The starting design is an 89-residue minibinder that lies against a retrotransposon gag domain-containing protein from Colocasia esculenta, mainly through the binder's third and fourth helices.

Target sequence: MQTQAHTQAALQAQLEAQAQVPVPQAQDHGRPSIMERFKRMSPPSFKGESDPLLAESWMREIEKIFRAIRCTEDDKVTLATYMLQERADVWWSSLLRTRFEDGAVKVGWDEFVRLFRAKFVPEHIQDKMEQESLS

Starting binder: TLLQRVDDLEQALLQLEETPSDEAERAREAGDRAAERRVRRYVRYAAREIRILLRWAREALEDGNEESALEPIQVAASRLDAVERSVNQ

The predicted pose of the binder on its target:
């Protein structure tokens, strides 16, 4: 909408044309990958030694970014786990070693969220947060 | 080159998936088919995730953005090494 195209026809097509012009510092205009769109939102990393409230804050910030970039379900776990570092990255690798049941081929976002909270957000904190959300 | 690095990692992933791991072989020899299936699914899932990272890195390189490819390549390499160590002890 902010391009040289000043008509409605140009707005729809020329937004894509502007996105096709490579600019050295604006790689998101080429729409090259969901990873680059995700990284542009400055997602936080998580190292696994944080305050439980920081772990929950990390999860909520990641979900907010997913909504902003309209992330599909198939990319959510990959993008979130890409931001795990140190002990959190080790936790995820170890959990995968034991998680797959016969017939299961991937971990979905809802399952990831449950597993993450079970590890990093003690149950009494989870209960408190759920009560506040229900209010 | 970064592109050659991506190609090498993709080849290593193919070998990881095509070659039974030491853990999978031990489970098979012990007759523990559930453990063998769990290890094979772990390797398939981990390889799929690493391949996604490499695909994103390749897309960045094809767009001329080497800076955007560096971290996905490093994470992919680190995870591949971790998978190999985990299943080939």
């Amino acid at each position: 909408m902010q391009t040289q195209a000043h008509t409605q026809a140009a707005l729809q097509a020329q937004l894509e044309a502007q996105a096709q012009v490579p600019v050295p510092q604006a790689q998101d205009h080429g729409r090259p990958s969901i990873m680059e769109r995700f990284k542009r939102m400055s997602p936080p990393s998580f190292k696994g030694e944080s305050d439980p409230l920081l772990a929950e804050s990390w999860m909520r910030e990641i979900e907010k970014i997913f909504r902003a970039i309209r992330c599909t379900e198939d990319d959510k776990v990959t993008l979130a786990t890409y931001m795990l570092q140190e002990r959190a990255d080790v936790w995820w690798s170890s959990l995968l070693r034991t998680r797959f049941e016969d017939g299961a081929v991937k971990v979905g976002w809802d399952e990831f969220v449950r597993l993450f909270r079970a590890k990093f957000v003690p149950e009494h904190i989870q209960d408190k947060m759920e009560q506040e959300s229900l209010s | 080159t970064l592109l050659q690095r991506v190609d090498d990692l993709e080849q290593a992933l193919l070998q990881l998936e095509e070659t039974p791991s030491d853990e999978a072989e031990r489970a098979r020899e012990a007759g523990d088919r559930a453990a063998e299936r769990r290890v094979r699914r772990y390797v398939r899932y981990a390889a799929r995730e690493i391949r996604i990272l490499l695909r994103w890195a390749r897309e960045a390189l094809e767009d001329g953005n080497e800076e955007s490819a560096l971290e996905p390549i490093q994470v992919a390499a680190s995870r591949l090494d971790a998978v190999e160590r985990s299943v080939n002890q």

Binder Y42 and Y45 rest against the target helix bearing L96 and F100, while binder L53, E71, P72 and V75 surround target Y82. Binder E23, E71 and R79 form salt bridges with target R97, K39 and D89, respectively. All structures and binding effects here are computed predictions, not measurements.

Q: Binder E49 hydrogen-bonds to target T78. Does E49I make the predicted association less stable?

A: No, it becomes more stable, and this design is now the current lead. Isoleucine sits against T78, whose methyl group may suit a nonpolar neighbour. Elsewhere, binder R38 reaches target G103 and the E71 salt bridge is lost.

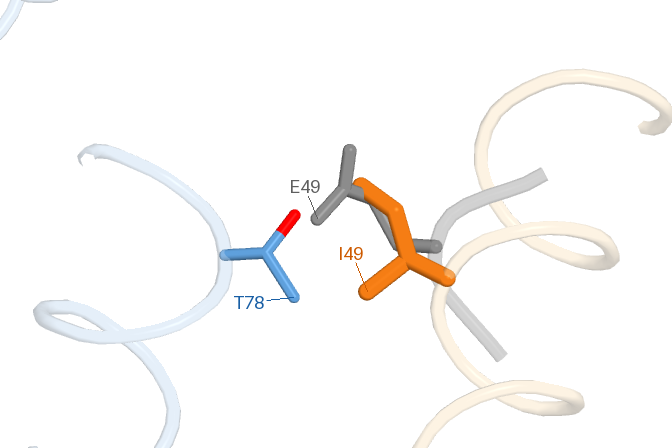
E49I beside target T78, with the old side chain gray, the new one orange and target residues blue. Here and below, any dashes link polar atoms that lie close in one sampled model; a bond that most other predictions lack is treated as absent in the text.

Q: Binder I49 leans on target T78. Does I49Q help or hurt predicted binding?

A: Neither, so I49 stays. Glutamine hydrogen-bonds to T78. Since both neutral residues fare alike, the earlier gain may have come from removing glutamate's charge.

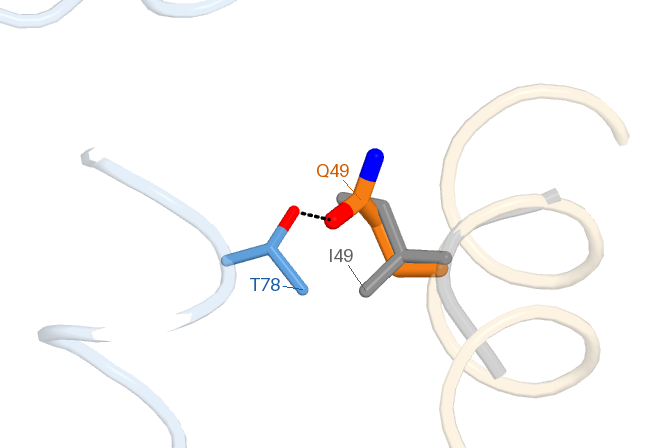
I49Q beside target T78, with the old binder laid onto the new pose.

Q: Binder L53 contacts target Y82, and binder E59 grazes target S33. Does L53I/E59Q damage predicted binding?

A: It doesn't; binding improves, and both edits are kept. I53 still meets Y82, and Q59 brushes target S33 and E36. Binder E71 regains its salt bridge, while binder I52 eases off target T78. Shedding a negative charge near E36 may help, but this design cannot separate the edits.

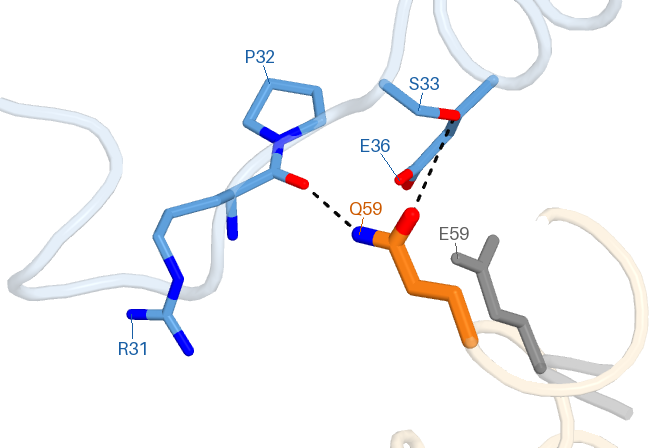
E59Q near target R31, P32, S33 and E36.

Q: Binder I52 now only skims target T78. Is the predicted effect of I52R on affinity positive, negative or null?

A: Positive, and R52 joins the current lead. It hydrogen-bonds to target T78 and the backbone of target D74. A long, positive side chain probably suits this acidic stretch.

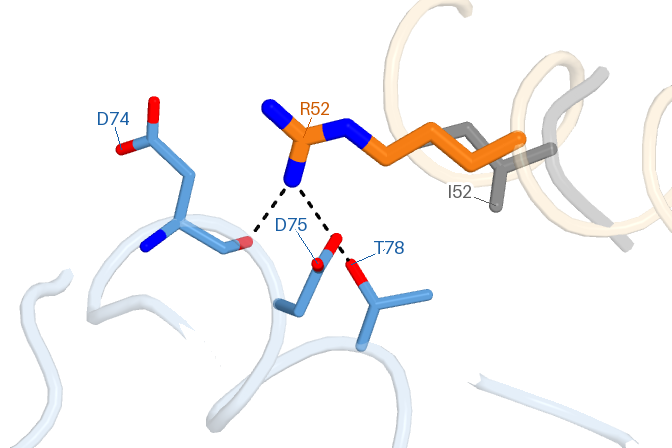
I52R with target D74, D75 and T78.

Q: Binder W56 lies across target I34, M35, T78 and L79. Does W56F improve predicted binding, or is it a liability?

A: It improves binding and is carried forward. Phenylalanine keeps I34 and M35, leaves T78 and L79, and adds target S33. The smaller ring may let the helix settle better, as binder Y45 also gains target V107.

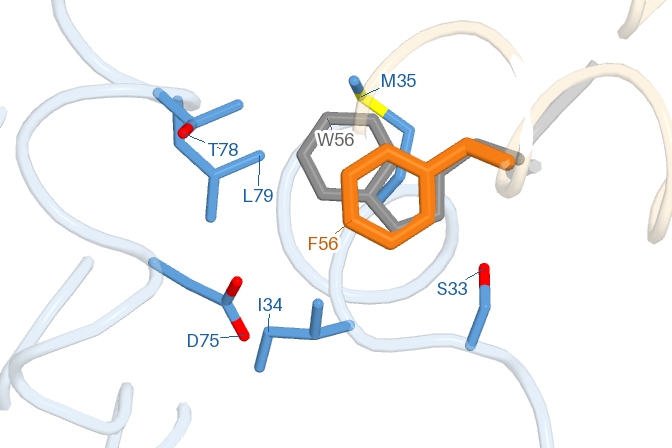
W56F among target S33, I34, M35, T78 and L79.

Q: Binder Y42 covers target L96, R97 and F100. Does Y42F destabilize the modelled complex?

A: No, stability is about the same, and Y42 remains. Phenylalanine touches the same residues, suggesting that the hydroxyl adds little.

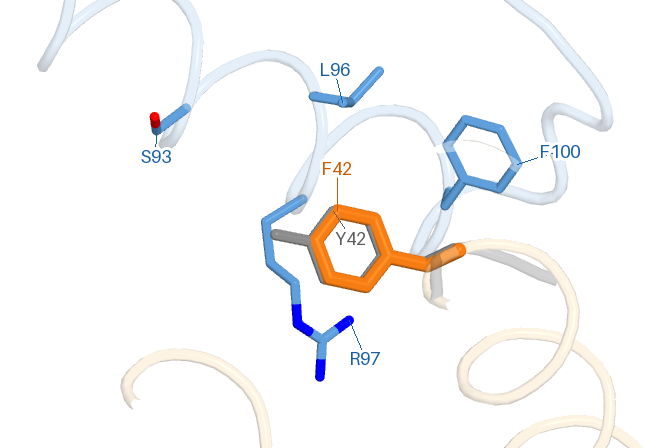
Y42F with target S93, L96, R97 and F100.

Q: Binder V75 sits against target Y82. Does V75M help or hurt predicted binding?

A: It hurts badly and is dropped. Methionine still touches Y82, so the contacts don't explain the loss. Its longer, flexible chain may fit the space poorly.

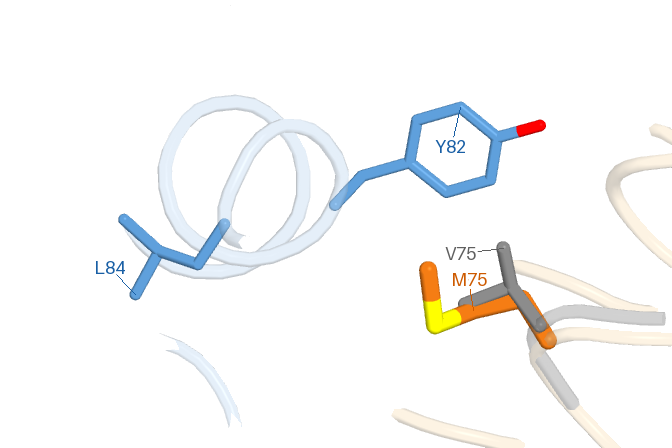
V75M near target Y82 and L84.

Q: Binder R38 runs along target F100, E101 and G103 and hydrogen-bonds to the E101 backbone. Does R38I damage predicted binding?

A: It does, severely, so R38 stays. Isoleucine retains F100 and E101 but loses G103 and the hydrogen bond. Arginine's reach and polar tip appear to matter here.

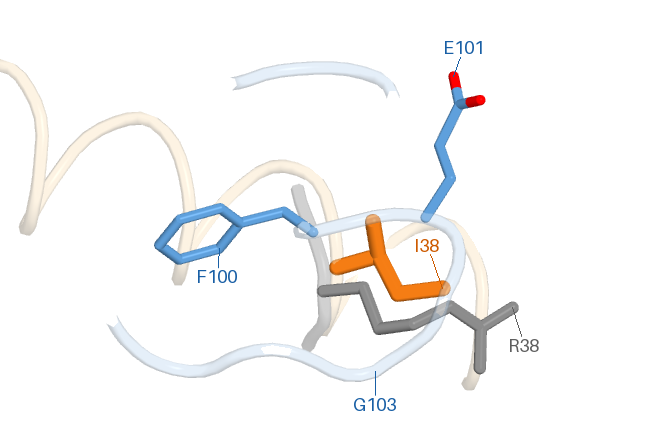
R38I with target F100, E101 and G103.

Q: Binder Q59 lightly touches target D28, R31 and S33. Is the predicted effect of Q59E on affinity positive, negative or null?

A: Strongly negative, and Q59 is retained. The restored glutamate brushes only S33. Such faint contacts explain little, though target D28 and E36 may repel the charge. This reversal suggests that E59Q contributed to the earlier paired gain.

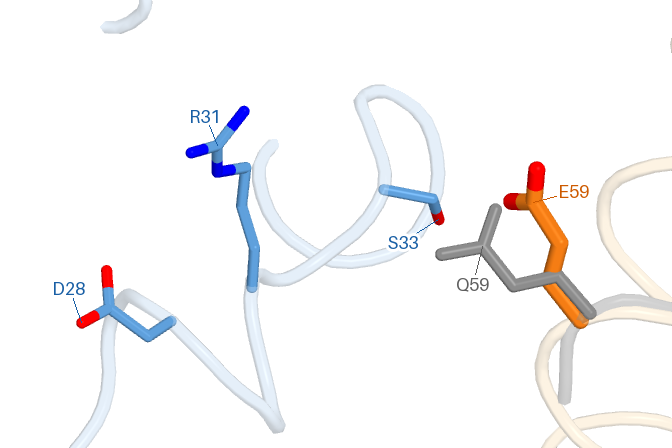
Q59E near target D28, R31 and S33.

Q: Binder V75 rests on target Y82. Does V75I improve predicted binding, or is it a liability?

A: Neither; it's neutral, and valine stays. Isoleucine keeps the Y82 contact. It branches close to the backbone like valine, so a compact shape may be what methionine lacked.

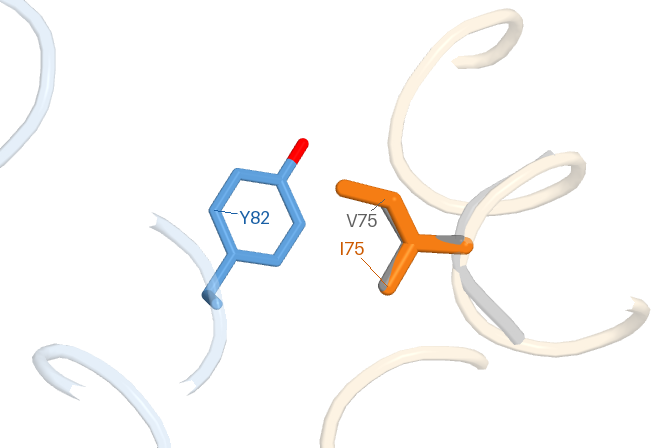
V75I against target Y82.

Q: Binder Y45 nestles among target L96, F100, K106 and V107, hydrogen-bonding to the V107 backbone. Does Y45W make the predicted association less stable?

A: Yes, much less stable, so Y45 is kept. Tryptophan holds those neighbours and adds target W92, but the hydrogen bond disappears. Extra bulk seems a poor substitute for a well-placed hydroxyl.

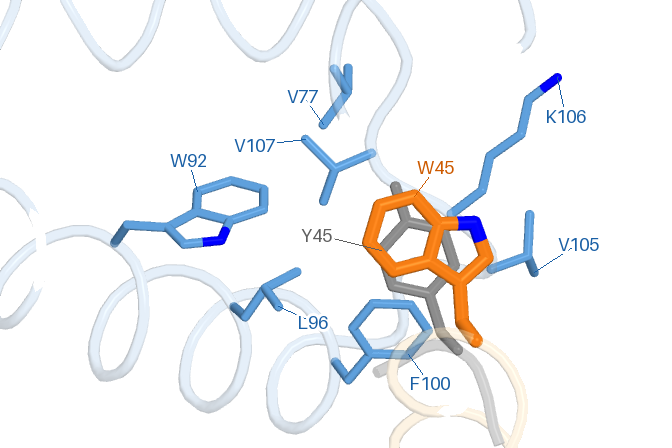
Y45W among target W92, L96, F100, K106 and V107.

Q: Binder R79 forms a salt bridge with target D89 and hydrogen-bonds to the backbone of target T81. Does R79D help or hurt predicted binding?

A: It hurts greatly and is discarded. The binder adopts a different pose, with D79 against target S33. Both original interactions are gone, and repulsion from D89 may disfavor the old arrangement.

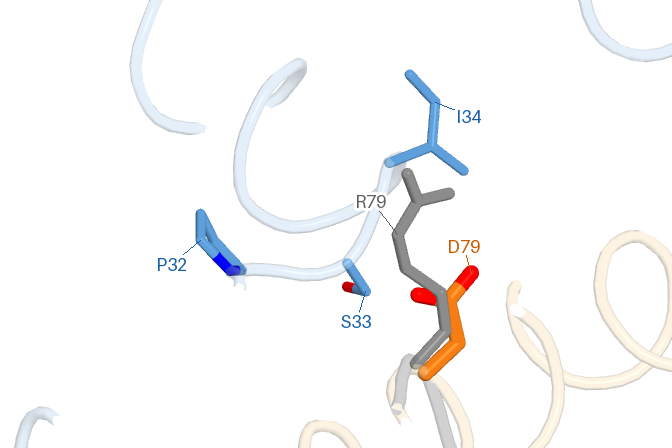
R79D near target P32, S33 and I34, with the old binder laid onto the new pose.

Q: Binder V87 makes only glancing contact with target R97. Does V87I damage predicted binding?

A: It doesn't; binding holds steady, and the current lead is unchanged. Isoleucine likewise just grazes R97, while binder S86 loses its hydrogen bond to that residue. This edge of the interface seems forgiving.

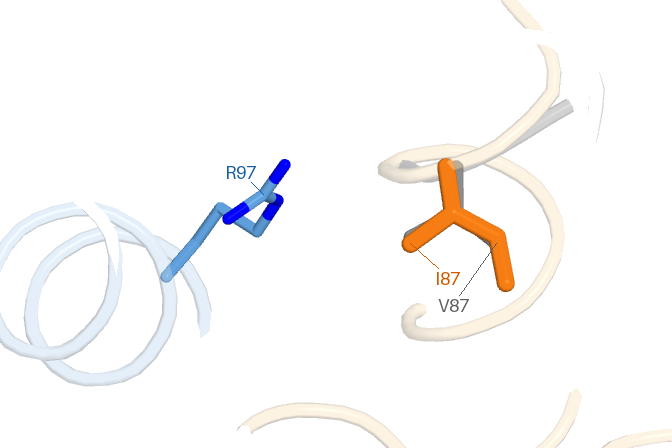
V87I near target R97.

Q: In the current lead, binder R52 forms a salt bridge with target D75 and lies against target T78. Is the predicted effect of R52Q on affinity positive, negative or null?

A: Sharply negative, so arginine remains. Glutamine hydrogen-bonds to D75 and T78, but the salt bridge goes, and binder Y45 slips from target V107. With isoleucine also inferior here, the positive charge is probably important.

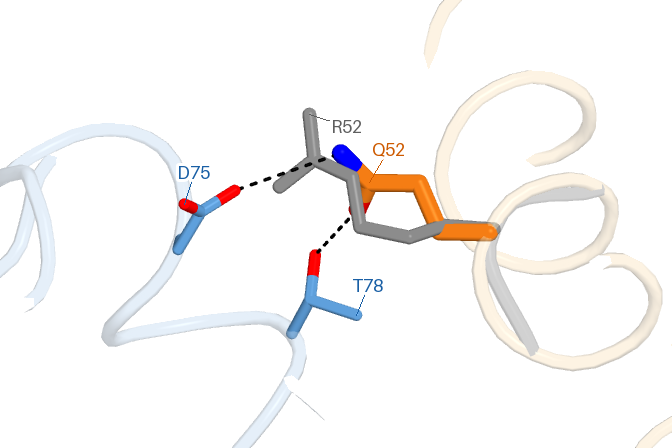
R52Q with target D75 and T78, with the old binder laid onto the new pose.

Q: Binder R79 links target D89 and the T81 backbone. Does R79A improve predicted binding, or is it a liability?

A: It's a liability and is not kept. Alanine makes no consistent contact with the target. The loss is milder than with aspartate, suggesting that removing arginine's bonds has a cost and reversing its charge adds to it.

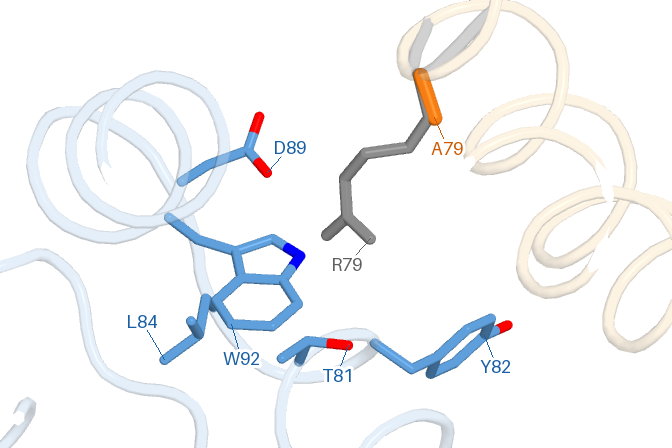
R79A near target T81, Y82 and D89.

Q: Binder Y42 spans target L96, R97 and F100. Does Y42D destabilize the modelled complex?

A: Yes, by a wide margin, and Y42 stays. The binder can no longer be placed reliably, so new contacts are unknown. Since phenylalanine was tolerated, this largely nonpolar patch probably favors a ring over a small charged group.

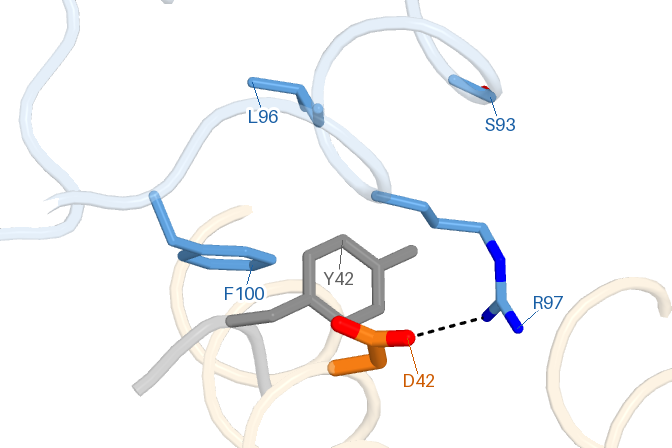
Y42D with target S93, L96, R97 and F100.

The best design overall carries E49I/I52R/L53I/W56F/E59Q. It is predicted to bind far better than the start, with a confidently modelled interface.

Final binder: TLLQRVDDLEQALLQLEETPSDEAERAREAGDRAAERRVRRYVRYAARIIRRILRFARQALEDGNEESALEPIQVAASRLDAVERSVNQ

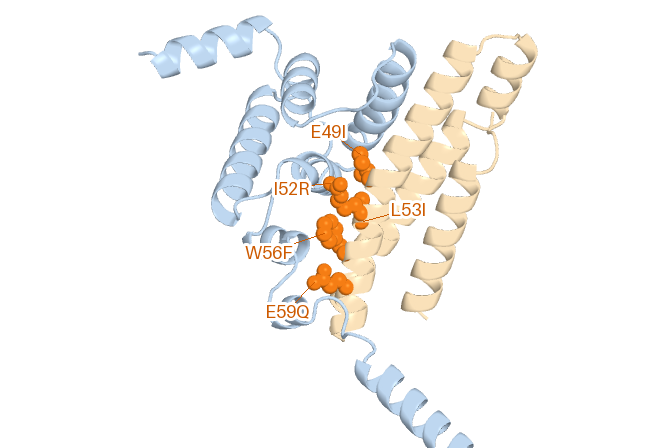
The final complex, with the target pale blue, the binder pale orange and side chains that differ from the start as orange spheres.

Against this target, the predictions favor aromatic rings on the L96/F100 patch: tyrosine or phenylalanine at binder position 42, and tyrosine at 45 to reach the target V107 backbone. They favor arginine at binder positions 38, 52 and 79, facing the target's E101 backbone, D75 and D89, respectively. Phenylalanine suits binder position 56 beside target I34 and M35, valine or isoleucine suits 75 against target Y82, and neutral side chains suit 49 and 59.

The predictions disfavor negative charge at binder positions 42, 49, 59 and 79, tryptophan at 45 and 56, methionine at 75, and trading those arginines for shorter, uncharged residues.